# A nanobody against a winged helix-turn-helix domain

A phenylalanine on the target's first helix stood out at this site, ringed by side chains from the nanobody's framework and all three of its CDR loops. The target was an ArnR1-like winged helix-turn-helix domain-containing protein from Clostridium homopropionicum, or possibly one domain of it, and the binder was a 125-residue nanobody (VHH). Every structure and binding change described here was computed, not measured.

Target sequence: MVTELFLNEIYNRISYLAYLYENRTSSINYDKNRISVFNFNLLIKKGYIEVYEDNENKLVTITEKGIEFILSHIEDFKKVS

Starting nanobody: QVQLVESGGGSVQAGGSLRLSCAASGYTSGIYLMGWFRQAPGKEREGVAALRTDTGRTYYADSVKGRFTVSLDNAKNTVYLQMNSLKPEDTALYYCAALADPDDDSDDLTLTLYWGQGTQVTVSA

Predicted complex (target, then binder):
């Protein structure tokens, strides 16, 4: 569905950040199925997430900036699971 | 600020072909999706075709699969819609759409959806 494609991309950054917030007590491996490469790199650039890489792992952690963003919008982000 | 300029609309007989163009300009960041929507009188606007700019992957509404082809000229940031085997039910105002970062430095994480002014396609029996 073309309409769903546009809607999913508009909110992809926020829904991914909410997922990381709910799992913030552990590092999560990067999952291309949850976020596009463009959106993932933007979150890094803007300081919402940090990435630690070794040989075969790309571990992702939400930053304080990311946590603060989610907390200020908490009601909207609870709809994402 | 992103601006979308459509062209190529017109009138054709059923079975005919038209090629729509939509040129994007004024963007400071990348455009992530480009595509086409349409709205016939008395109906809701519906998605027709779209293309991801990072992968080139294309998407189509079931009603146009096999007849319409969306493509992108990356050098010009221009998206095209080749419409073949046109039917009267394809008659609509066709809008170009683009999804890009907002033009300011806000911390808004949503993408901005930009629309063209629309170009009329009329298919007579």
């Amino acid at each position: 569905m073309v309409t769903e494609l546009f809607l999913n991309e508009i909110y992809n950054r926020i829904s991914y950040l909410a997922y990381l917030y709910e799992n913030r007590t552990s590092s999560i491996n990067y999952d291309k199925n949850r976020i596009s490469v463009f959106n993932f790199n933007l979150l890094i650039k803007k300081g919402y997430i940090e990435v630690y890489e070794d040989n075969e792992n790309k571990l992702v952690t939400i930053t304080e900036k990311g946590i603060e963003f989610i907390l200020s919008h908490i009601e909207d982000f609870k709809k994402v699971s | 600020q992103v601006q979308l300029v459509e062209s190529g609309g017109g009138s054709v007989q059923a079975g005919g072909s038209l090629r729509l163009s939509c040129a994007a300009s004024g963007y400071t960041s990348g455009i992530y999706l480009m595509g086409w929507f349409r709205q016939a009188p008395g109906k809701e606007r519906e998605g027709v075709a779209a293309l991801r700019t990072d992968t080139g992957r294309t998407y189509y509404a079931d009603s146009v699969k096999g007849r319409f082809t969306v493509s992108l000229d990356n050098a010009k940031n221009t998206v095209y819609l080749q419409m073949n085997s046109l039917k009267p039910e394809d008659t609509a105002l066709y809008y170009c759409a683009a999804l890009a970062d907002p033009d300011d430095d806000s911390d808004d994480l949503t993408l901005t959806l930009y629309w063209g002014q629309g170009t009329q396609v009329t298919v007579s029996a």

Residues were numbered sequentially along each chain, without an antibody numbering scheme. At the start, the binder's L33, F37, A50, A97, L99 and L113 surrounded that phenylalanine, the target's F6. The binder's R52 formed a salt bridge with the target's E9, and its D101 formed another with the target's R13. In each round, a script made one or more swaps in the parent, meaning the best design so far.

## The first helix, from F6 to R13

Round 1 engineered D101G and L109F into the binder, and the target was predicted to find it a looser partner. In the parent, CDR3 had reached the target's R13 through the D101 salt bridge, while L109 nestled among the target's R13, I14, L43, Y48 and F69. The variant could not be placed with confidence. Glycine removed the charge and phenylalanine demanded more room, so either could have been responsible.

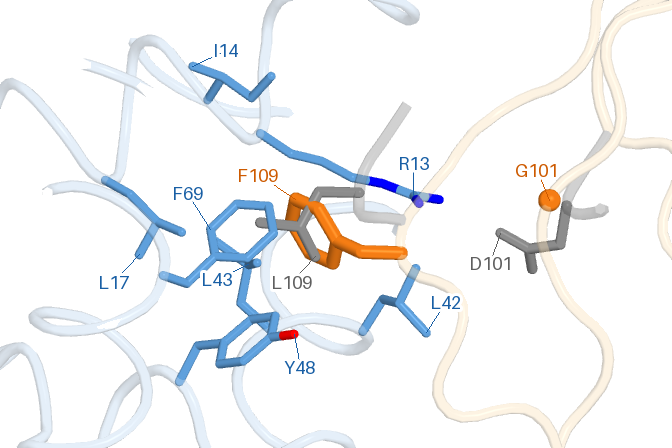
D101G and L109F are shown near the target's R13, I14, L43, Y48 and F69, with old side chains gray, new ones orange and target residues blue. In every panel, a dashed line is a polar contact in that particular model; a bond that most other predictions lack is treated as absent in the text.

Round 2 made the single swap A97Y, and predicted binding diminished. The small A97, at the base of CDR3, had lain against the target's F6, and with tyrosine there no reliable complex emerged. The likely reason was that a methyl group left room for F6 where a second ring did not.

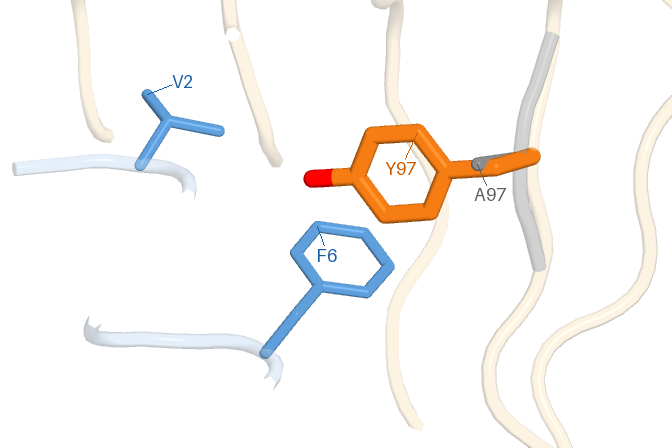
The A97Y variant is laid onto the parent's pose, beside the target's V2 and F6.

For the binder carrying Y32L, M34I and L99W in round 3, modelled association was disfavored relative to the parent. In CDR1, Y32 had hydrogen-bonded to the target's R13 and leaned on its F38, while M34 only grazed its F6. In CDR3, L99 had covered the target's F6, E9 and I10. The new pose was uncertain. Tryptophan may have crowded the helix, but the swaps could not be separated.

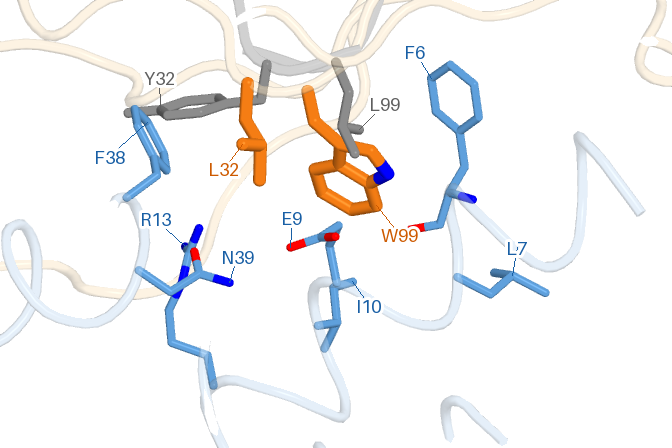
Y32L and L99W are shown with the target's F6, E9, I10, R13 and F38.

## The charged pair E9 and R13

Round 4 brought Y32K and R52Y, and as a result predicted affinity decreased. Lysine put a positive charge where the binder's tyrosine had met the target's positive R13, and the CDR2 swap removed the charge that had paired with the target's E9. Both were plausible costs, though there was no dependable structure to check them against.

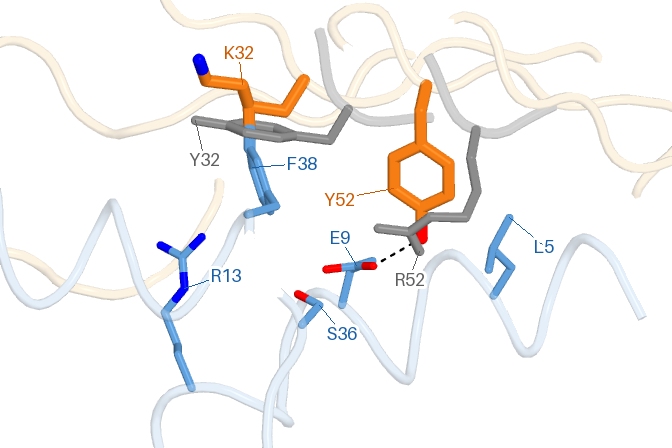
Y32K and R52Y are shown near the target's E9, R13, S36 and F38.

With L33N and R52H made in round 5, the binder was expected to bind worse. Its L33 had rested on the target's L5, F6 and E9, a largely greasy patch that would offer little to a polar amide. Histidine, shorter than arginine and mostly neutral, was also unlikely to keep the salt bridge to the target's E9. These remained inferences, since the variant found no settled pose.

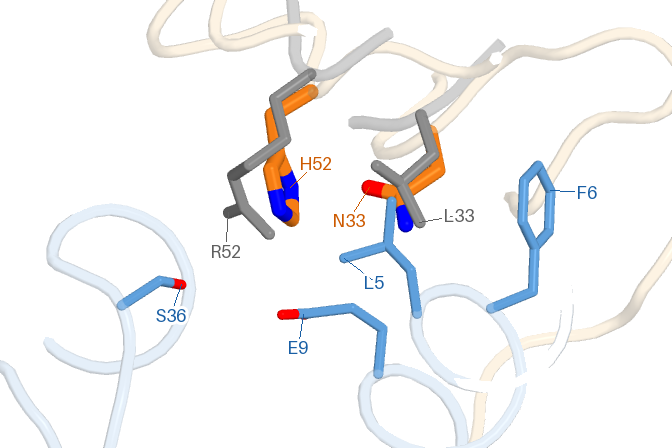
L33N and R52H are shown beside the target's L5, F6, E9 and S36.

Round 6 introduced Y32R and L111Y, and the binder was then predicted to bind less readily. Both old residues had touched the target's R13, with CDR3's L111 also lying along its E9. Arginine may have been repelled by the target's R13, or tyrosine may have fitted poorly; the model gave no trustworthy arrangement to decide between them.

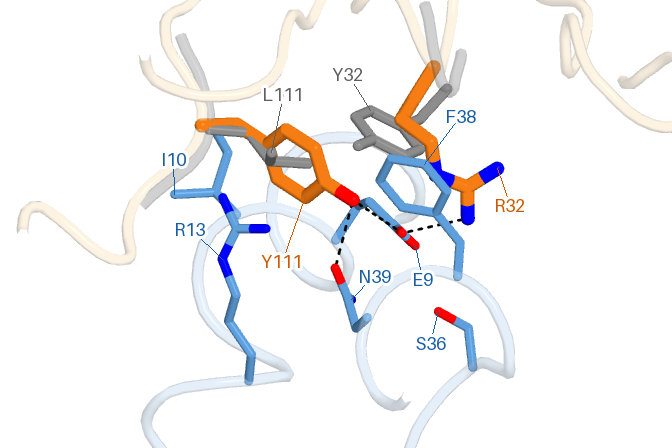
Y32R and L111Y are shown with the target's E9, I10, R13 and F38.

## CDR3 and the hydrophobic face

Round 7 engineered in L111W alone, and the target was predicted to find the binder an essentially unchanged partner. Unlike leucine, tryptophan kept no lasting hold on the target, and the interface shifted. The binder lost the hydrogen bond from Y32 to the target's R13, along with the L33 contact and R52 salt bridge to the target's E9. In exchange, its Y32 met the target's E9, its G47 backbone hydrogen-bonded to the target's T3, and its D101 touched the target's K45. Gains and losses apparently balanced, and the starting design remained the parent.

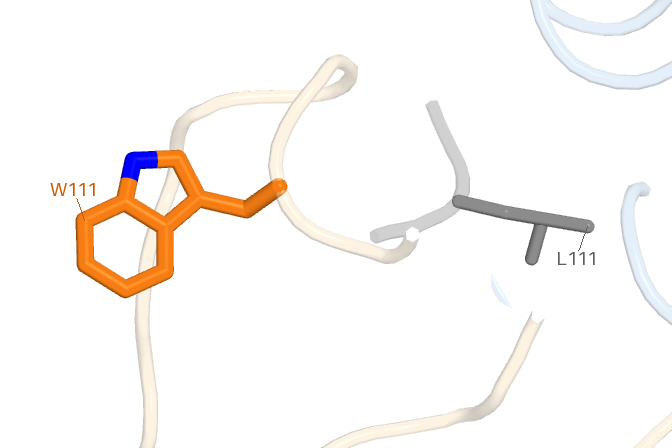
L111W is shown with the old binder laid onto the new pose, and no target residue close enough to draw.

Round 8 combined Y32I, A50F and T110I, and computed binding was diminished. The binder's Y32 had met the target's R13 and F38, its A50 the target's F6, and its T110 the target's Y11. The variant's placement was unreliable. As at position 97, a ring replacing an alanine beside the target's F6 could have caused crowding, although that swap was not isolated.

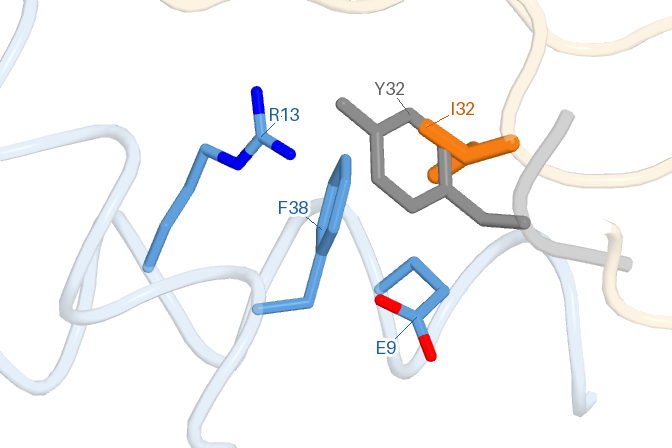
Y32I is shown near the target's E9, R13 and F38.

For the binder carrying Y59V and A97F in round 9, predicted association was weaker than the parent's. Valine shortened a CDR2 side chain that had lain on the target's L5, and phenylalanine added bulk next to the target's F6. No convincing pose resulted. The outcome echoed A97Y, though lost coverage of the target's L5 could also have contributed.

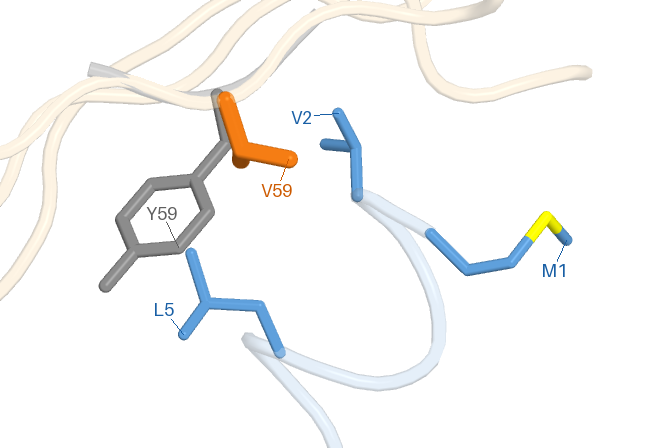
Y59V is shown with the variant laid onto the parent's pose, near the target's M1, V2 and L5.

Round 10 brought L99V and T110I, and as a result predicted affinity increased. The smaller V99 kept leucine's contacts with the target's F6, E9 and I10. The binder's I110 still met the target's Y11 and now reached its I14, while the binder's L113 picked up the target's I10. Contacts lapsed from the binder's L33, F37 and D54 to the target's E9, V2 and F38, respectively. The pair probably fitted CDR3 more snugly to the nonpolar face of the helix. Both swaps were carried forward, which also suggested that T110I had not been the main trouble in round 8.

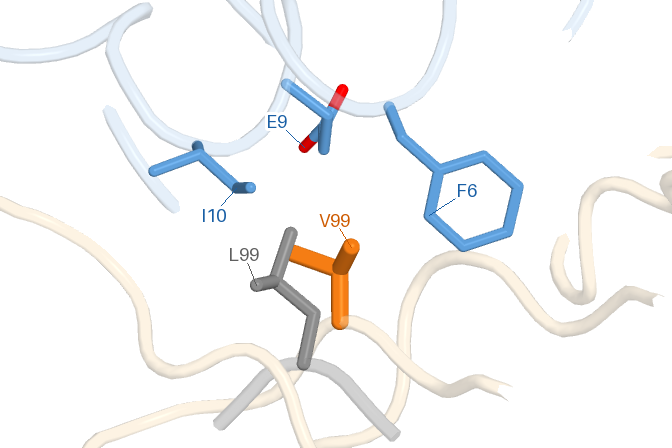
L99V is shown against the target's F6, E9 and I10.

## The flank from K32 to F38

With S29W and T55D made in round 11, the binder was expected to bind better. Neither old residue had held a steady contact, nor did the new W29 in CDR1. In CDR2, D55 just brushed the target's K32, which offered an opposite charge. Elsewhere, the binder's L33, D54 and L109 gained contact with the target's E9, F38 and R13, respectively. The swapped residues' own contacts did little to explain the gain, but this variant became the parent.

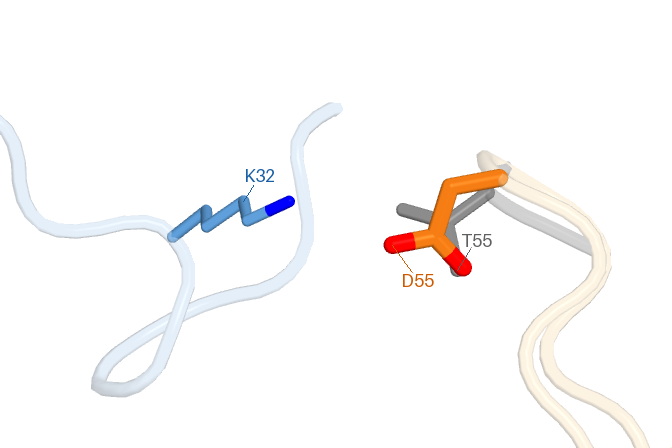
T55D is shown near the target's K32, with the old binder laid onto the new pose.

Round 12 introduced A50W and D54Y, and the binder was then predicted to bind far less readily. In the parent, D54 had hydrogen-bonded to the backbone of the target's V37 and sat against its V37 and F38. Tyrosine probably could not reproduce that short polar link, and tryptophan again put bulk beside the target's F6. The model could not settle on a complex.

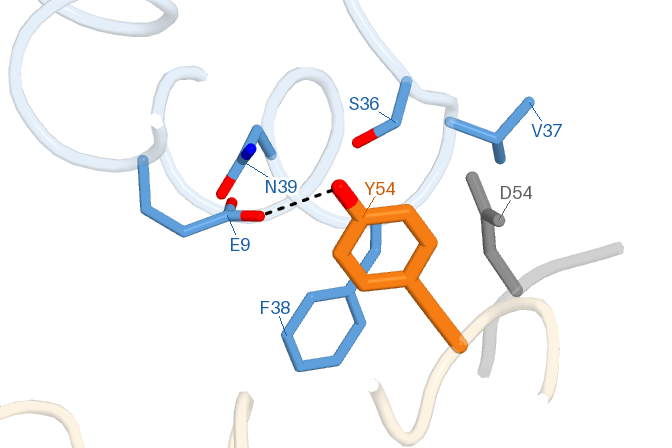
D54Y is shown beside the target's S36, V37, F38 and N39.

Round 13 engineered in Y32F, T53F and A97L, and the target was predicted to find the binder a much looser partner. The binder's Y32 lost the hydroxyl that had bonded to the target's R13, its T53 grew a ring where it had skimmed the target's F38, and its A97 was enlarged next to the target's F6. With the pose in doubt, blame could not be assigned, though crowding at position 97 fitted the earlier rounds.

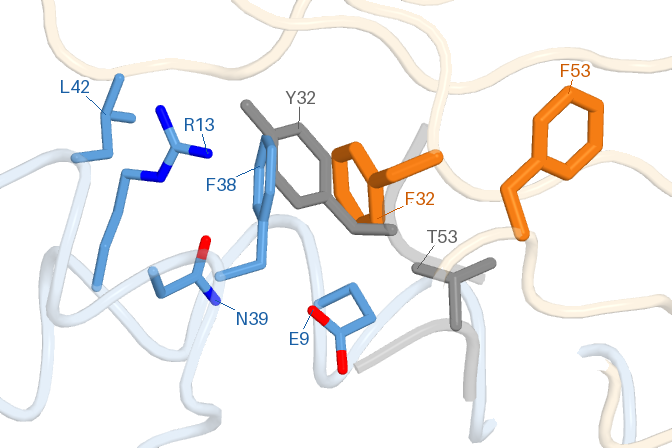
Y32F and T53F are shown with the target's E9, R13, F38 and N39.

Round 14 paired D55Q with L111F, and modelled binding diminished sharply. Glutamine removed the charge near the target's K32. The parent's L111 had lain along the target's E9, I10 and R13, with a backbone-to-backbone hydrogen bond to that I10. No credible pose was found. A ring might have disturbed this close approach, but tryptophan had been tolerated there in an earlier parent, so size alone was an incomplete explanation.

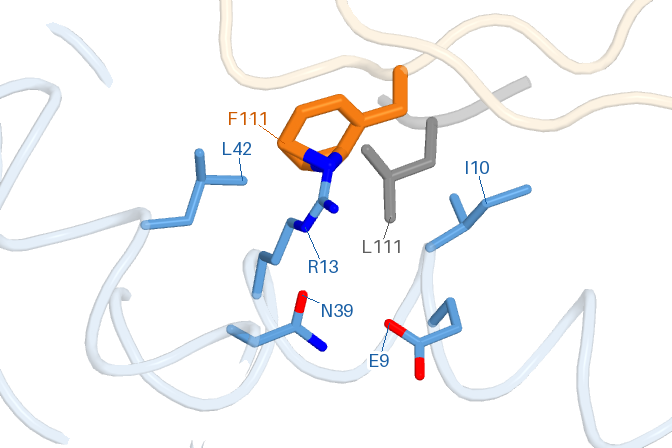
L111F is shown near the target's E9, I10 and R13.

For the binder carrying D54P and A98V in round 15, predicted association was strongly disfavored relative to the parent. V98 only grazed the target's F6, as alanine had. P54, however, made no stable contact, giving up the hydrogen bond to the target's V37 backbone and the packing against its V37 and F38. That made proline the likelier cause, although it was not tested alone.

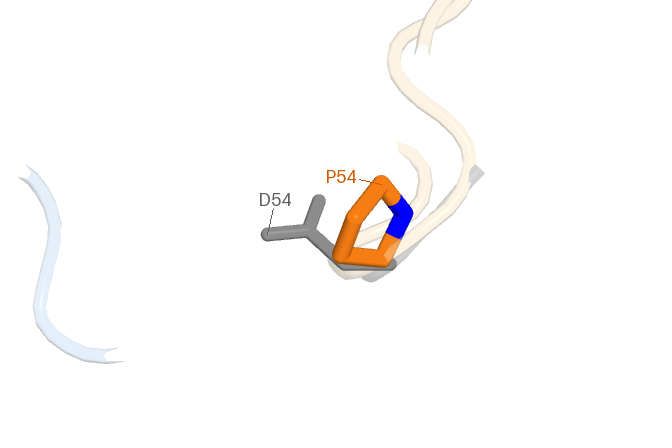
D54P is shown with the old binder laid onto the new pose, and no target residue near enough to draw.

## The CDR1 and CDR3 contacts across the helix

Round 16 brought Y32F, D101L and D107Q, and as a result predicted affinity decreased steeply. These swaps removed the chemistry behind the Y32 hydrogen bond and D101 salt bridge to the target's R13, and the D107 salt bridge to the target's K46. The variant had no well-defined pose. Stripping CDR3 of acids that faced basic residues was a plausible cause.

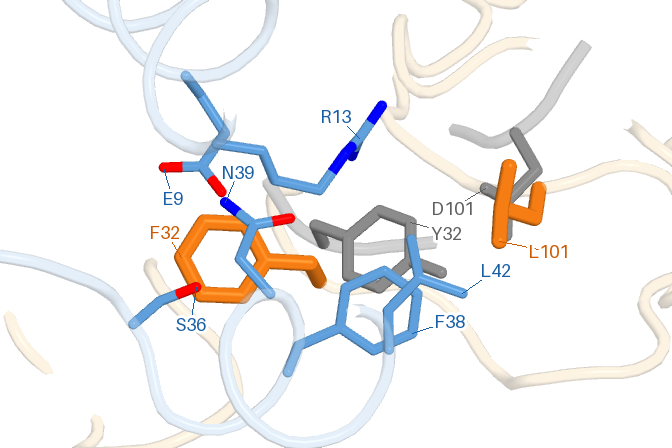
Y32F and D101L are shown near the target's E9, R13, F38 and L42.

With Y32P made alone in round 17, the binder was expected to bind better. Proline kept tyrosine's contacts with the target's E9 and F38 but gave up the hydrogen bond to its R13, so that bond was evidently dispensable. The binder's W29 now reached the target's F38 and K45, and its D107 gained a backbone hydrogen bond with the target's Y48, while its D54 left the target's F38. The compact, rigid proline may have reshaped CDR1 and made room for W29. The swap was carried forward.

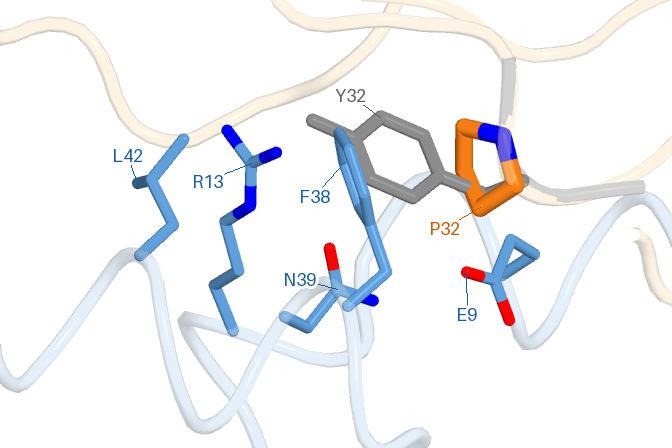
Y32P is shown against the target's E9, R13 and F38.

Round 18 introduced L33M, Y59W and L113M, and the binder was then predicted to bind more readily. M33 kept the contacts with the target's L5, F6 and E9, W59 stayed on the target's L5, and M113 held the target's F6 while releasing its I10. The binder's R52 traded its salt bridge with the target's E9 for a hydrogen bond to the target's K32 backbone, and both R52 and D54 met the target's S36. Flexible methionines and a broader ring may have fitted the greasy patch better, but no swap could be credited alone. All three were kept.

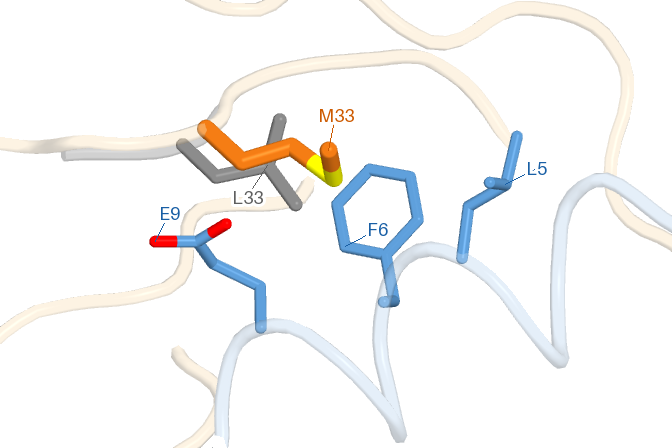
L33M is shown against the target's L5, F6 and E9.

## The whole interface

The round 18 design was the best overall, with a confidently modelled interface and far better predicted binding than the start. It carried S29W, Y32P, L33M, T55D, Y59W, L99V, T110I and L113M.

Final nanobody: QVQLVESGGGSVQAGGSLRLSCAASGYTWGIPMMGWFRQAPGKEREGVAALRTDDGRTWYADSVKGRFTVSLDNAKNTVYLQMNSLKPEDTALYYCAAVADPDDDSDDLILTMYWGQGTQVTVSA

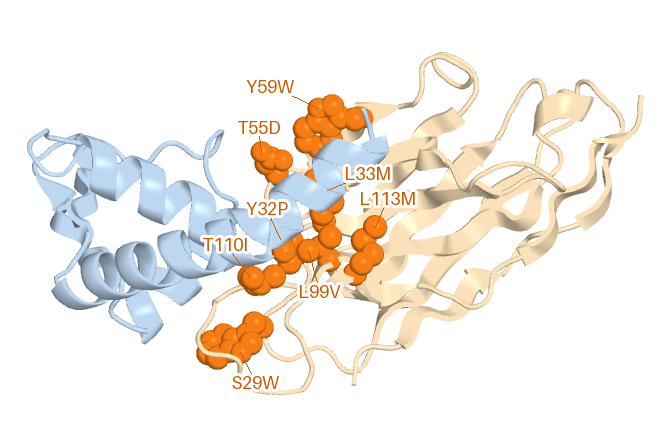
The final complex is shown with the target pale blue, the binder pale orange and the side chains that differ from the start as orange spheres.

The predictions favored a close nonpolar fit along the target's first helix. The binder's M33, F37, A50, A97, V99 and M113 enclosed the target's F6, with W59 on the target's L5. Farther along, aliphatic side chains at binder positions 109 to 111 covered the target's I10, Y11, I14, Y48 and F69. In CDR1, proline at 32 suited the target's E9 and F38, and W29 ended against the target's L42 and K45.

Around that core, the predictions favored acids facing basic residues: the binder's D101 at the target's R13, and a CDR3 aspartate, finally D105, at the target's K46. In CDR2, D54 hydrogen-bonded to the target's V37 backbone, while R52 and R57 bonded to the target's K32 backbone. The original tyrosine bond to the target's R13 and the salt bridge to its E9 were both expendable.

The clearest thing to avoid was bulk beside the target's F6 at binder position 97. Enlarging A50, replacing D54 or D101, and placing a positive charge at binder position 32 also accompanied weaker predicted binding, though only ever alongside other swaps.